The target was a DUF2513 domain-containing protein from Bacillota, and the sequence used may be one domain of it.

Target sequence: MIDVFNTEFELLLRILLILNSSGIKKVSSDRIAAIDFITVYGKDFGVSDHNLHGDNDFRFSEFTCRRDLITKAIKTLVIDGLVKVTCLKTGFFYSISDTGRKYCSKFNNTYADAYSAIVENTLTYIDKTSDRYLANQINSYSIIALQG

The site lay where several helices met a few loops. Its helices offered Phe9, Glu10, Leu12, Leu13, Arg14, Tyr103, Lys106 and Tyr111, among others, and its loops offered Phe5, Leu52, His53, Leu82 and the run Phe107, Asn108, Asn109. The surface was therefore largely greasy and aromatic, with charges and amides at intervals.

The binder was a 93-residue helical miniprotein.

Starting design: GLAALSPEEAREGRELALRFAAIIRLGKNEPRASVRRKLDRLSPAEQRRIERYVFANAEFALDQFEILVAFRRGDLERAARVAERLERLILAQ

Predicted starting complex, target first:
């Protein structure tokens, strides 16, 4: 255990930034997780010139708990009214609320600016990529990180 | 603010957030391991109270986030500078 504080807190802010950059688009939780992962390791995926959490191995990430942590963070944001949930035939999809956009408009932090800029590149990178393909890419990437 | 804090929750969260910032500021003169040991004395419940308090104000939340990232990367000077800013913002309320 390296971190003093709960990683869920950091995910709350990053998920808000992802959905704020996604505009009115409704996004599944799996796709949110993929966007966050690709953005954080943007150099490895060619969407940034550096990795936001360093150039070290990916074992620092909590791979087994990551999707559970993202699901918990999304639920917190929905309960707090910052994120809207839409139930479609294919599952639950999420988008930023007006309150969430207002919250994000107060962001003037170096990390938030860097993360959001890379999210824009990530959204372009995955624009024509299915959720299934992204999940497979993340799984393959995570296996390689564990081997290192 | 997303969720309203009771006056008691806000008072407790404020005092804990100021204590957290003071511990981080020690990084100007103490090694990371020493600061880390003092941070580890905050209970999980105290950590959650700090997080709830700072998350109620987006400017506080961003400073808290930057402090944690900088500290985790070993940039103690940056963490301390942001902690000073967070402290000033909290005290200005």
């Amino acid at each position: 255990m390296i971190d003093v504080f709960n990683t869920e807190f950091e995910l709350l802010l990053r998920i808000l930034l992802i959905l704020n950059s996604s505009g009115i688009k409704k996004v599944s939780s799996d796709r949110i997780a993929a966007i966050d992962f690709i953005t954080v390791y943007g150099k490895d995926f060619g969407v940034s010139d550096h990795n936001l959490h360093g150039d070290n191995d990916f074992r620092f990430s909590e791979f087994t708990c990551r999707r559970d942590l993202i699901t918990k963070a999304i639920k917190t944001l929905v309960i707090d009214g910052l994120v809207k949930v839409t139930c479609l035939k294919t599952g639950f999809f999420y988008s930023i609320s007006d309150t969430g956009r207002k919250y994000c408009s107060k962001f003037n932090n170096t990390y938030a600016d860097a993360y959001s800029a890379i999210v824009e590149n990530t959204l372009t990178y995955i624009d024509k990529t299915s959720d299934r393909y992204l999940a497979n890419q993340i799984n393959s990437y995570s296996i390689i990180a564990l081997q290192g | 603010g997303l969720a309203a804090l009771s006056p008691e929750e806000a008072r407790e969260g404020r005092e804990l957030a100021l204590r957290f910032a003071a511990i981080i500021r020690l990084g100007k003169n103490e090694p990371r391991a020493s600061v880390r040991r003092k941070l580890d004395r905050l209970s999980p419940a105290e950590q959650r109270r700090i997080e709830r308090y700072v998350f109620a104000n987006a400017e506080f939340a961003l400073d808290q986030f930057e402090i944690l990232v900088a500290f985790r990367r070993g940039d103690l000077e940056r963490a301390a500078r942001v902690a000073e800013r967070l402290e000033r913002l909290i005290l200005a309320q």

The structures here were computed, and the effect of each change was likewise judged from a prediction model's confidence in the interface, not measured at the bench.

In the starting model, the binder's helix 3 set Phe55 among target residues Phe9, Leu12, Leu13, Leu82 and Tyr103. Helix 4 ran alongside, with Leu62 near Phe107, Asn109 and Ala112, and Phe65 against Glu10, Leu13 and Tyr111. Binder Arg72 formed salt bridges with target Asp3 and Glu10.

The first design carried p.Arg36Glu/p.Ala61Leu. Arg36, on helix 2, had rested against target Ile2, and Ala61, on helix 4, against target Leu13. My guess is that the pair weakens predicted binding, so the starting design remained the working design. Neither new side chain could be placed with confidence. One change reversed a charge and the other added bulk, and this design alone could not say which mattered.

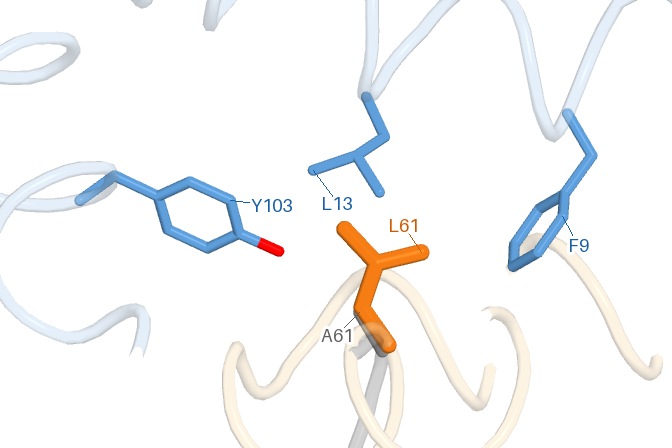
Close-up of p.Ala61Leu, with the old side chain in gray, the new one in orange and target residues Phe9, Leu13 and Tyr103 in blue. Only one of the repeated predictions is pictured each time, with dashes for its possible hydrogen bonds; the text goes by what most predictions agree on, which may be fewer bonds.

Next came p.Leu39Phe, on helix 2, where the leucine had made no steady contact with the target. Predicted binding to the target after p.Leu39Phe: unchanged, tentatively. The working design stayed as it was. Phe39 did reach target Phe5, but Arg36 lost its contact with Ile2 and Glu51 lost its contact with Phe5. The new aromatic contact was probably offset by those losses.

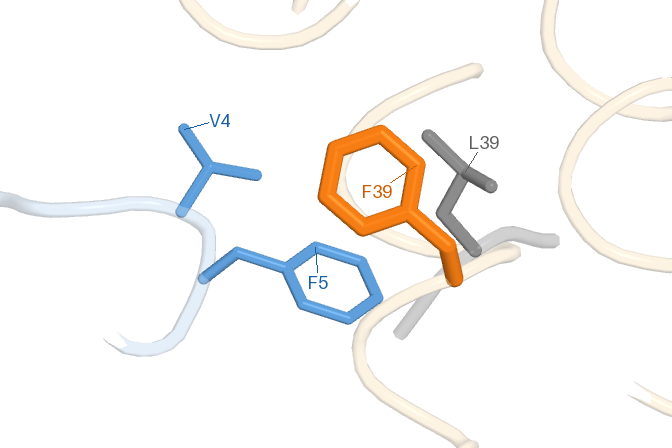
Close-up of p.Leu39Phe with target residues Val4 and Phe5.

The third design tested p.Ile50Leu on helix 3, where Ile50 had sat against target Phe5. The p.Ile50Leu variant looks, by prediction, like neither a better nor a worse binder than the working design, which was kept. Leu50 held the same contact, as one might expect from two nonpolar side chains of equal size. Some contacts appeared elsewhere, including a salt bridge from binder Arg52 to target Asp80, without a visible gain in the ranking.

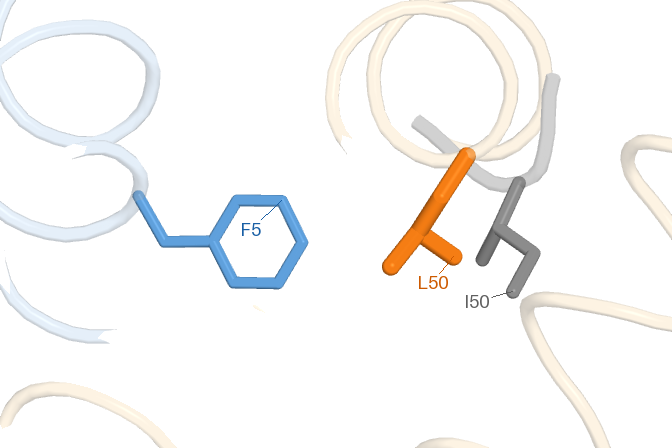
Close-up of p.Ile50Leu with target residue Phe5.

Position 61 was then changed alone, as p.Ala61Gln. The alanine still touched target Leu13. My guess is that p.Ala61Gln weakens binding strongly, as modelled, and the working design did not move. Gln61 had no reliable placement. Glutamine is both larger and more polar than alanine, and either property could be a poor fit beside a leucine.

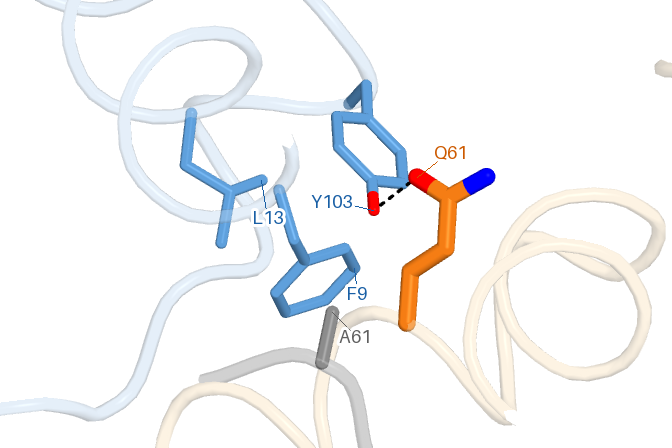
Close-up of p.Ala61Gln with target residues Phe9, Leu13 and Tyr103.

Position 36 also got its own test, p.Arg36Lys, starting again from an arginine in contact with target Ile2. Predicted binding to the target after p.Arg36Lys: unchanged, tentatively. The arginine stayed in the working design. Lys36 made only a marginal approach to target Asp3. The positive charge was kept, and the contact with Ile2 seems to have been dispensable.

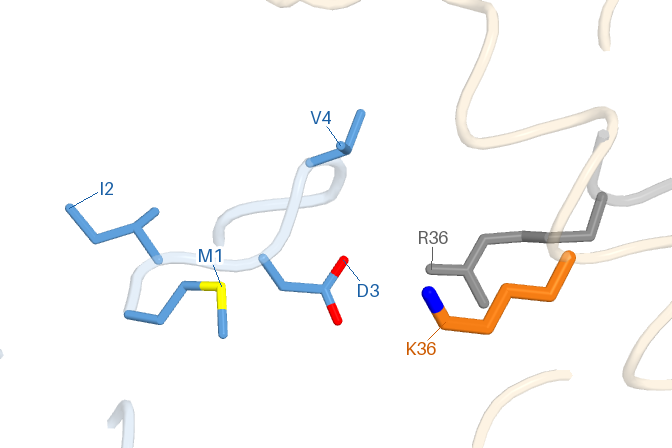
Close-up of p.Arg36Lys with target residues Met1, Ile2, Asp3 and Val4.

The following design joined p.Phe55Tyr/p.Ala58Pro. Phe55 filled the pocket described earlier, and its backbone hydrogen-bonded to target Tyr103. Ala58, in the loop after helix 3, lay against target Tyr103, Lys106 and Phe107. The p.Phe55Tyr/p.Ala58Pro variant looks like a far better predicted binder than the working design, and it became the new working design. Tyr55 kept most of the aromatic packing and the backbone bond, and added a hydrogen bond to target Asp80. Pro58 stayed against Tyr103 and Lys106. The tyrosine's hydroxyl, which phenylalanine lacks, offers a likely reason, but the two changes came together and the credit cannot be divided.

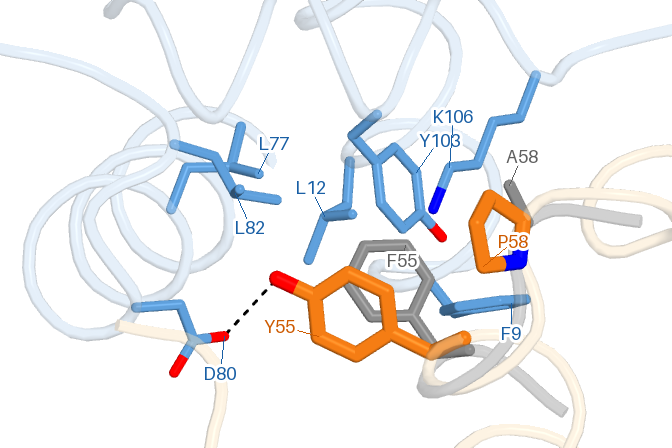
Close-up of p.Phe55Tyr/p.Ala58Pro with target residues Phe9, Leu12, Leu77, Asp80, Leu82, Tyr103 and Lys106.

On that background came p.Gly1His/p.Glu51Trp. Gly1, at the binder's start, had only grazed target Ile79, Asp80 and Gly81, while Glu51 on helix 3 leaned on target Phe9. My guess is that this pair weakens predicted binding, and it was not carried forward. Yet Trp51 touched Phe5, Phe9 and Leu12, and His1 gained a backbone-to-backbone hydrogen bond with Ile79. The contacts do not explain the result, and the two changes were not separated.

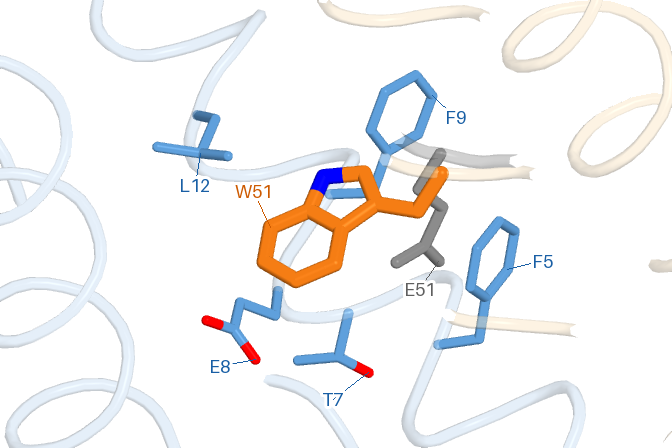
Close-up of p.Glu51Trp with target residues Phe5, Thr7, Glu8, Phe9 and Leu12.

Position 55 was revisited with p.Tyr55Arg, replacing a tyrosine that packed among Phe9, Leu12, Leu82 and Tyr103 and hydrogen-bonded to target Asp80. Predicted binding to the target after p.Tyr55Arg: strongly reduced, tentatively. Tyr55 was retained. Arg55 formed a salt bridge with Asp80 and kept the backbone bond to Tyr103, but of the greasy contacts only Leu12 remained. A charge pair apparently did not make up for the lost aromatic packing.

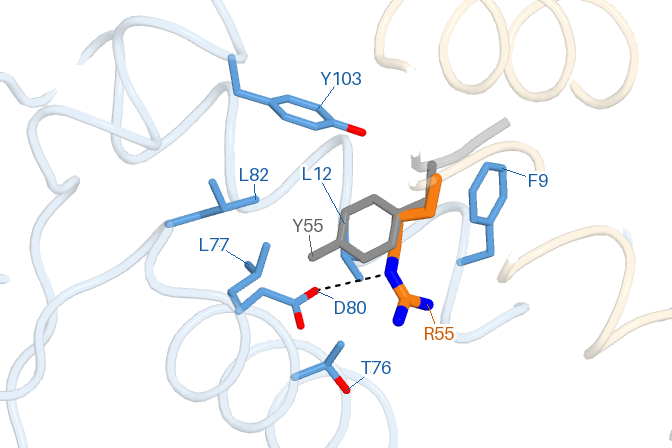
Close-up of p.Tyr55Arg with target residues Phe9, Leu12, Thr76, Leu77, Asp80, Leu82 and Tyr103.

Attention moved to helix 4 with p.Phe65Lys. Phe65 now lay against target Glu10, Arg14 and Tyr111. The p.Phe65Lys variant looks like a far worse predicted binder than the working design, which was left alone. Lys65 paired with Glu10 and also touched His53 and Tyr111, but it brought a positive charge close to target Arg14. That repulsion, together with the loss of a nonpolar side chain, may account for the drop.

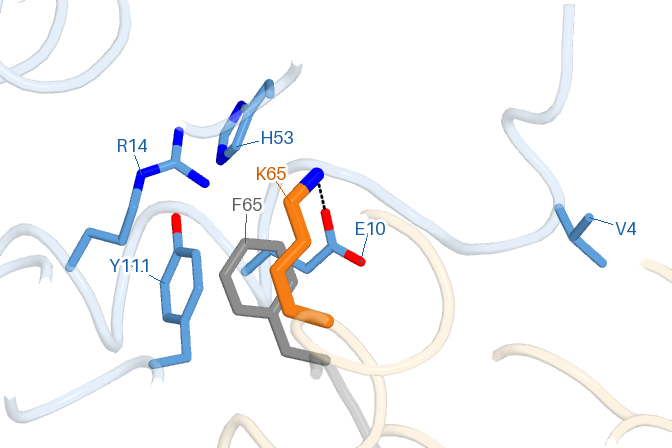
Close-up of p.Phe65Lys with target residues Val4, Glu10, Arg14, His53 and Tyr111.

The same phenylalanine was then replaced by a leucine, p.Phe65Leu. My guess is that p.Phe65Leu strengthens predicted binding, and this design became the working design. Leu65 kept its contacts with Glu10 and Tyr111 and met Leu13 instead of Arg14. Nearby, binder Val69 gained contact with Tyr111, and Arg73 hydrogen-bonded to the backbone of Leu52. A smaller, still nonpolar side chain probably suited this spot better.

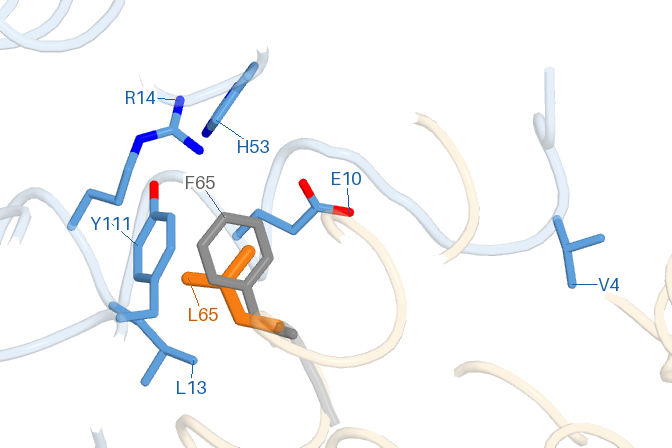
Close-up of p.Phe65Leu with target residues Val4, Glu10, Leu13, Arg14, His53 and Tyr111.

Another helix 4 change followed, p.Asp63Arg, at an aspartate that hydrogen-bonded to target Asn109. Predicted binding to the target after p.Asp63Arg: strongly reduced, tentatively. The aspartate was kept. Arg63 bonded to Asn108 instead, while binder Arg85 lost its own bond to the backbone of Asn108 and Tyr55 lost Phe9. A long, positive side chain in place of a short, negative one seems to have disturbed this edge.

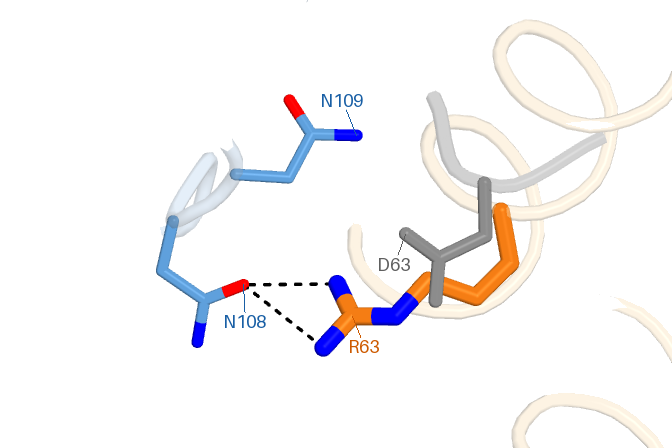
Close-up of p.Asp63Arg with target residues Asn108 and Asn109.

In the loop, p.Pro58Val replaced the proline that sat against target Tyr103 and Lys106. The p.Pro58Val variant looks like a far worse predicted binder than the working design, so Pro58 stayed. Val58 kept both contacts and even added Phe107. Elsewhere, though, Leu2 lost its backbone hydrogen bond with Asp80, and Tyr55 lost its packing on Asp80 and Leu82. Since both side chains are nonpolar, proline's stiffer backbone may be what counted.

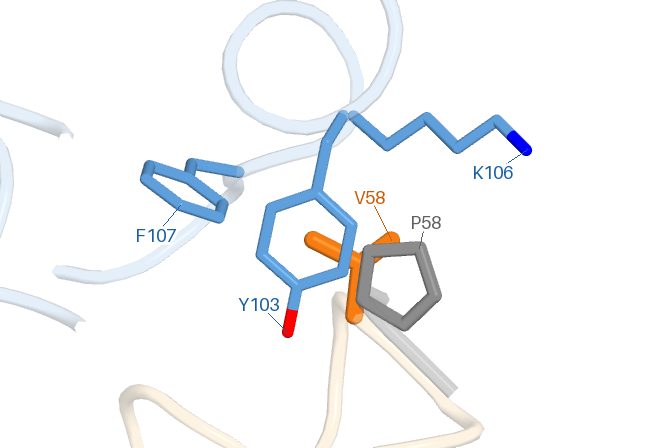
Close-up of p.Pro58Val with target residues Tyr103, Lys106 and Phe107.

The next design was p.Glu66Ser, on helix 4, where Glu66 hydrogen-bonded to target Asn109 and touched Tyr111. My guess is that p.Glu66Ser leaves predicted binding unchanged, and the working design stood. The shorter Ser66 made only faint contact with those two residues, so the glutamate's bond apparently contributed little.

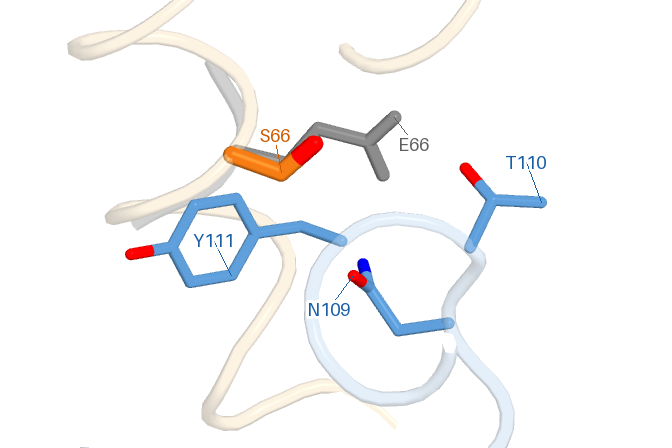
Close-up of p.Glu66Ser with target residues Asn109, Thr110 and Tyr111.

A pair, p.Pro58Asn/p.Arg72Trp, returned to the loop and also altered helix 4, where Arg72 held a salt bridge with target Glu10. Predicted binding to the target after p.Pro58Asn/p.Arg72Trp: strongly reduced, tentatively. Neither change was kept. Asn58 still touched Tyr103 and Lys106 and added a hydrogen bond to the backbone of Tyr103, whereas Trp72 found no steady partner. The lost salt bridge may have hurt, but so may the lost proline, and this design does not separate them.

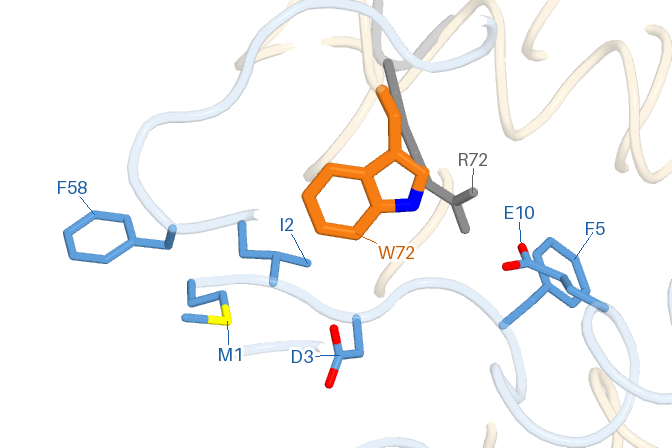
Close-up of p.Arg72Trp with target residues Met1, Ile2, Asp3, Phe5, Glu10 and Phe58.

Position 66 came up again as p.Glu66Asn, with the glutamate still bonded to Asn109 and resting on Tyr111. The p.Glu66Asn variant looks like neither a better nor a worse predicted binder than the working design, which was unaltered. Asn66 hydrogen-bonded to Thr110 instead and kept Tyr111. One polar contact replaced another, and a negative charge did not seem to be required.

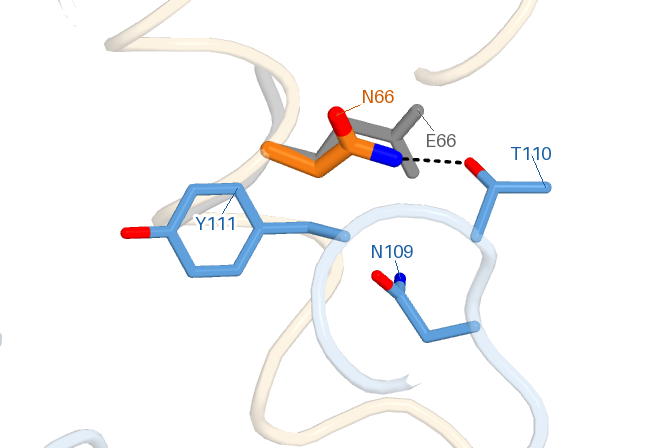
Close-up of p.Glu66Asn with target residues Asn109, Thr110 and Tyr111.

Further along helix 4, p.Phe71Ile changed a residue with no steady target contact. My guess is that p.Phe71Ile leaves predicted binding unchanged, and Phe71 was kept. Ile71 touched target Ile2, and Arg72 gained a hydrogen bond to that residue's backbone. These additions at the rim evidently carried little weight in the prediction.

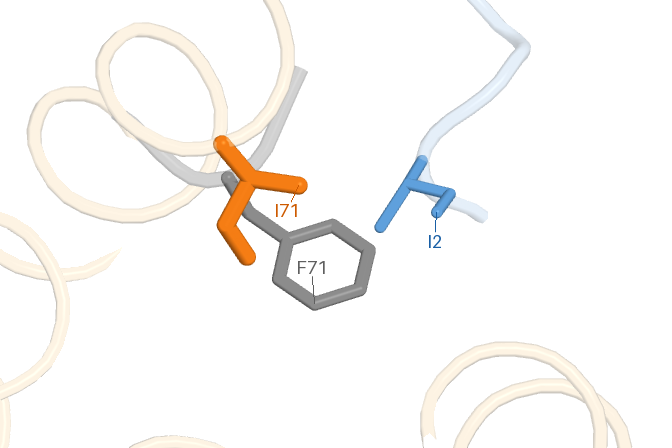
Close-up of p.Phe71Ile with target residue Ile2.

Helix 3 was then given p.Gln47Ala/p.Ile50Val. Gln47 hydrogen-bonded to the backbone of target Val4 and Phe5 and packed against both, and Ile50 touched Phe5. Predicted binding to the target after p.Gln47Ala/p.Ile50Val: unchanged, tentatively. The working design kept its original pair. Ala47 and Val50 held the same packing partners, and binder Arg48 picked up a hydrogen bond to the backbone of Val4, which may have covered for the lost glutamine.

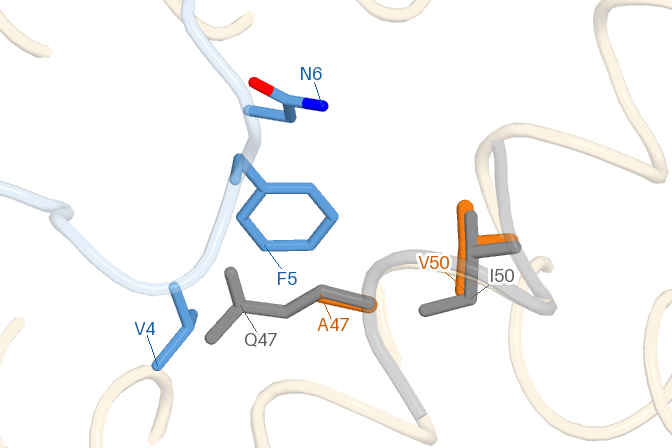
Close-up of p.Gln47Ala/p.Ile50Val with target residues Val4, Phe5 and Asn6.

On helix 5, p.Arg85Lys replaced an arginine that hydrogen-bonded to the backbone of target Asn108. The p.Arg85Lys variant looks like neither a better nor a worse predicted binder than the working design, so Arg85 remained. Lys85 made the same bond, consistent with two long, positively charged side chains doing one job.

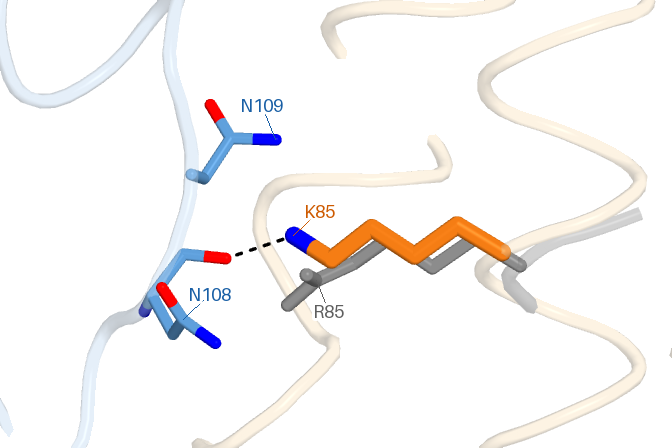
Close-up of p.Arg85Lys with target residues Asn108 and Asn109.

The best design overall was thus the start plus p.Phe55Tyr/p.Ala58Pro/p.Phe65Leu, and it was predicted to bind far better than the start.

Final design: GLAALSPEEAREGRELALRFAAIIRLGKNEPRASVRRKLDRLSPAEQRRIERYVYANPEFALDQLEILVAFRRGDLERAARVAERLERLILAQ

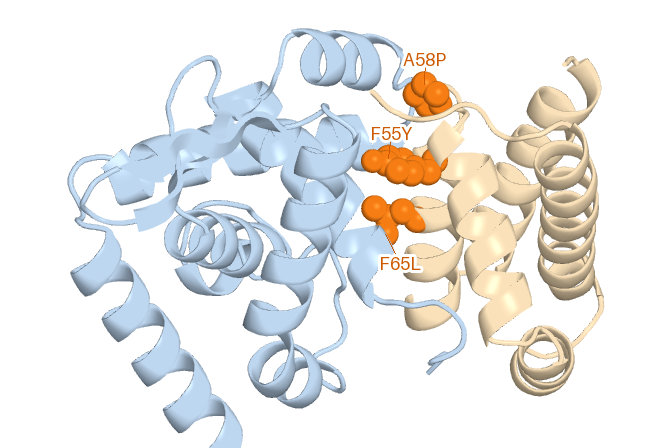
The whole final complex, with the target in pale blue, the binder in pale orange and the side chains that differ from the start as orange spheres.

What, then, did this target want from a binder? The predictions favored an aromatic side chain at position 55, set among Phe9, Leu12, Leu82 and Tyr103. Tyrosine, which also reached Asp80, was the choice in the best design, though it arrived together with Pro58. Arginine there was strongly disfavored, even with its salt bridge. At position 58 they favored keeping proline once it was in place: valine alone fared far worse, and asparagine did too, though alongside another change.

Position 65, facing Glu10, Leu13 and Tyr111, called for a nonpolar side chain, with leucine preferred to phenylalanine and lysine best avoided near Arg14. Position 61 favored a small residue: glutamine was strongly disfavored, and leucine failed in a pair that leaves some doubt. Position 63 favored aspartate over arginine beside Asn109. Arg72, opposite Glu10, is worth keeping as a precaution, since its only replacement was tested together with the loss of Pro58.

Other positions were forgiving. Arginine or lysine served at 36 and 85, several polar residues served at 66, and modest nonpolar swaps at 50 made little difference. The broader lesson is that a new contact was no guarantee of a better prediction. The predictions favor protecting the packed center around Tyr55 and Leu65 before adding charge or bulk around it.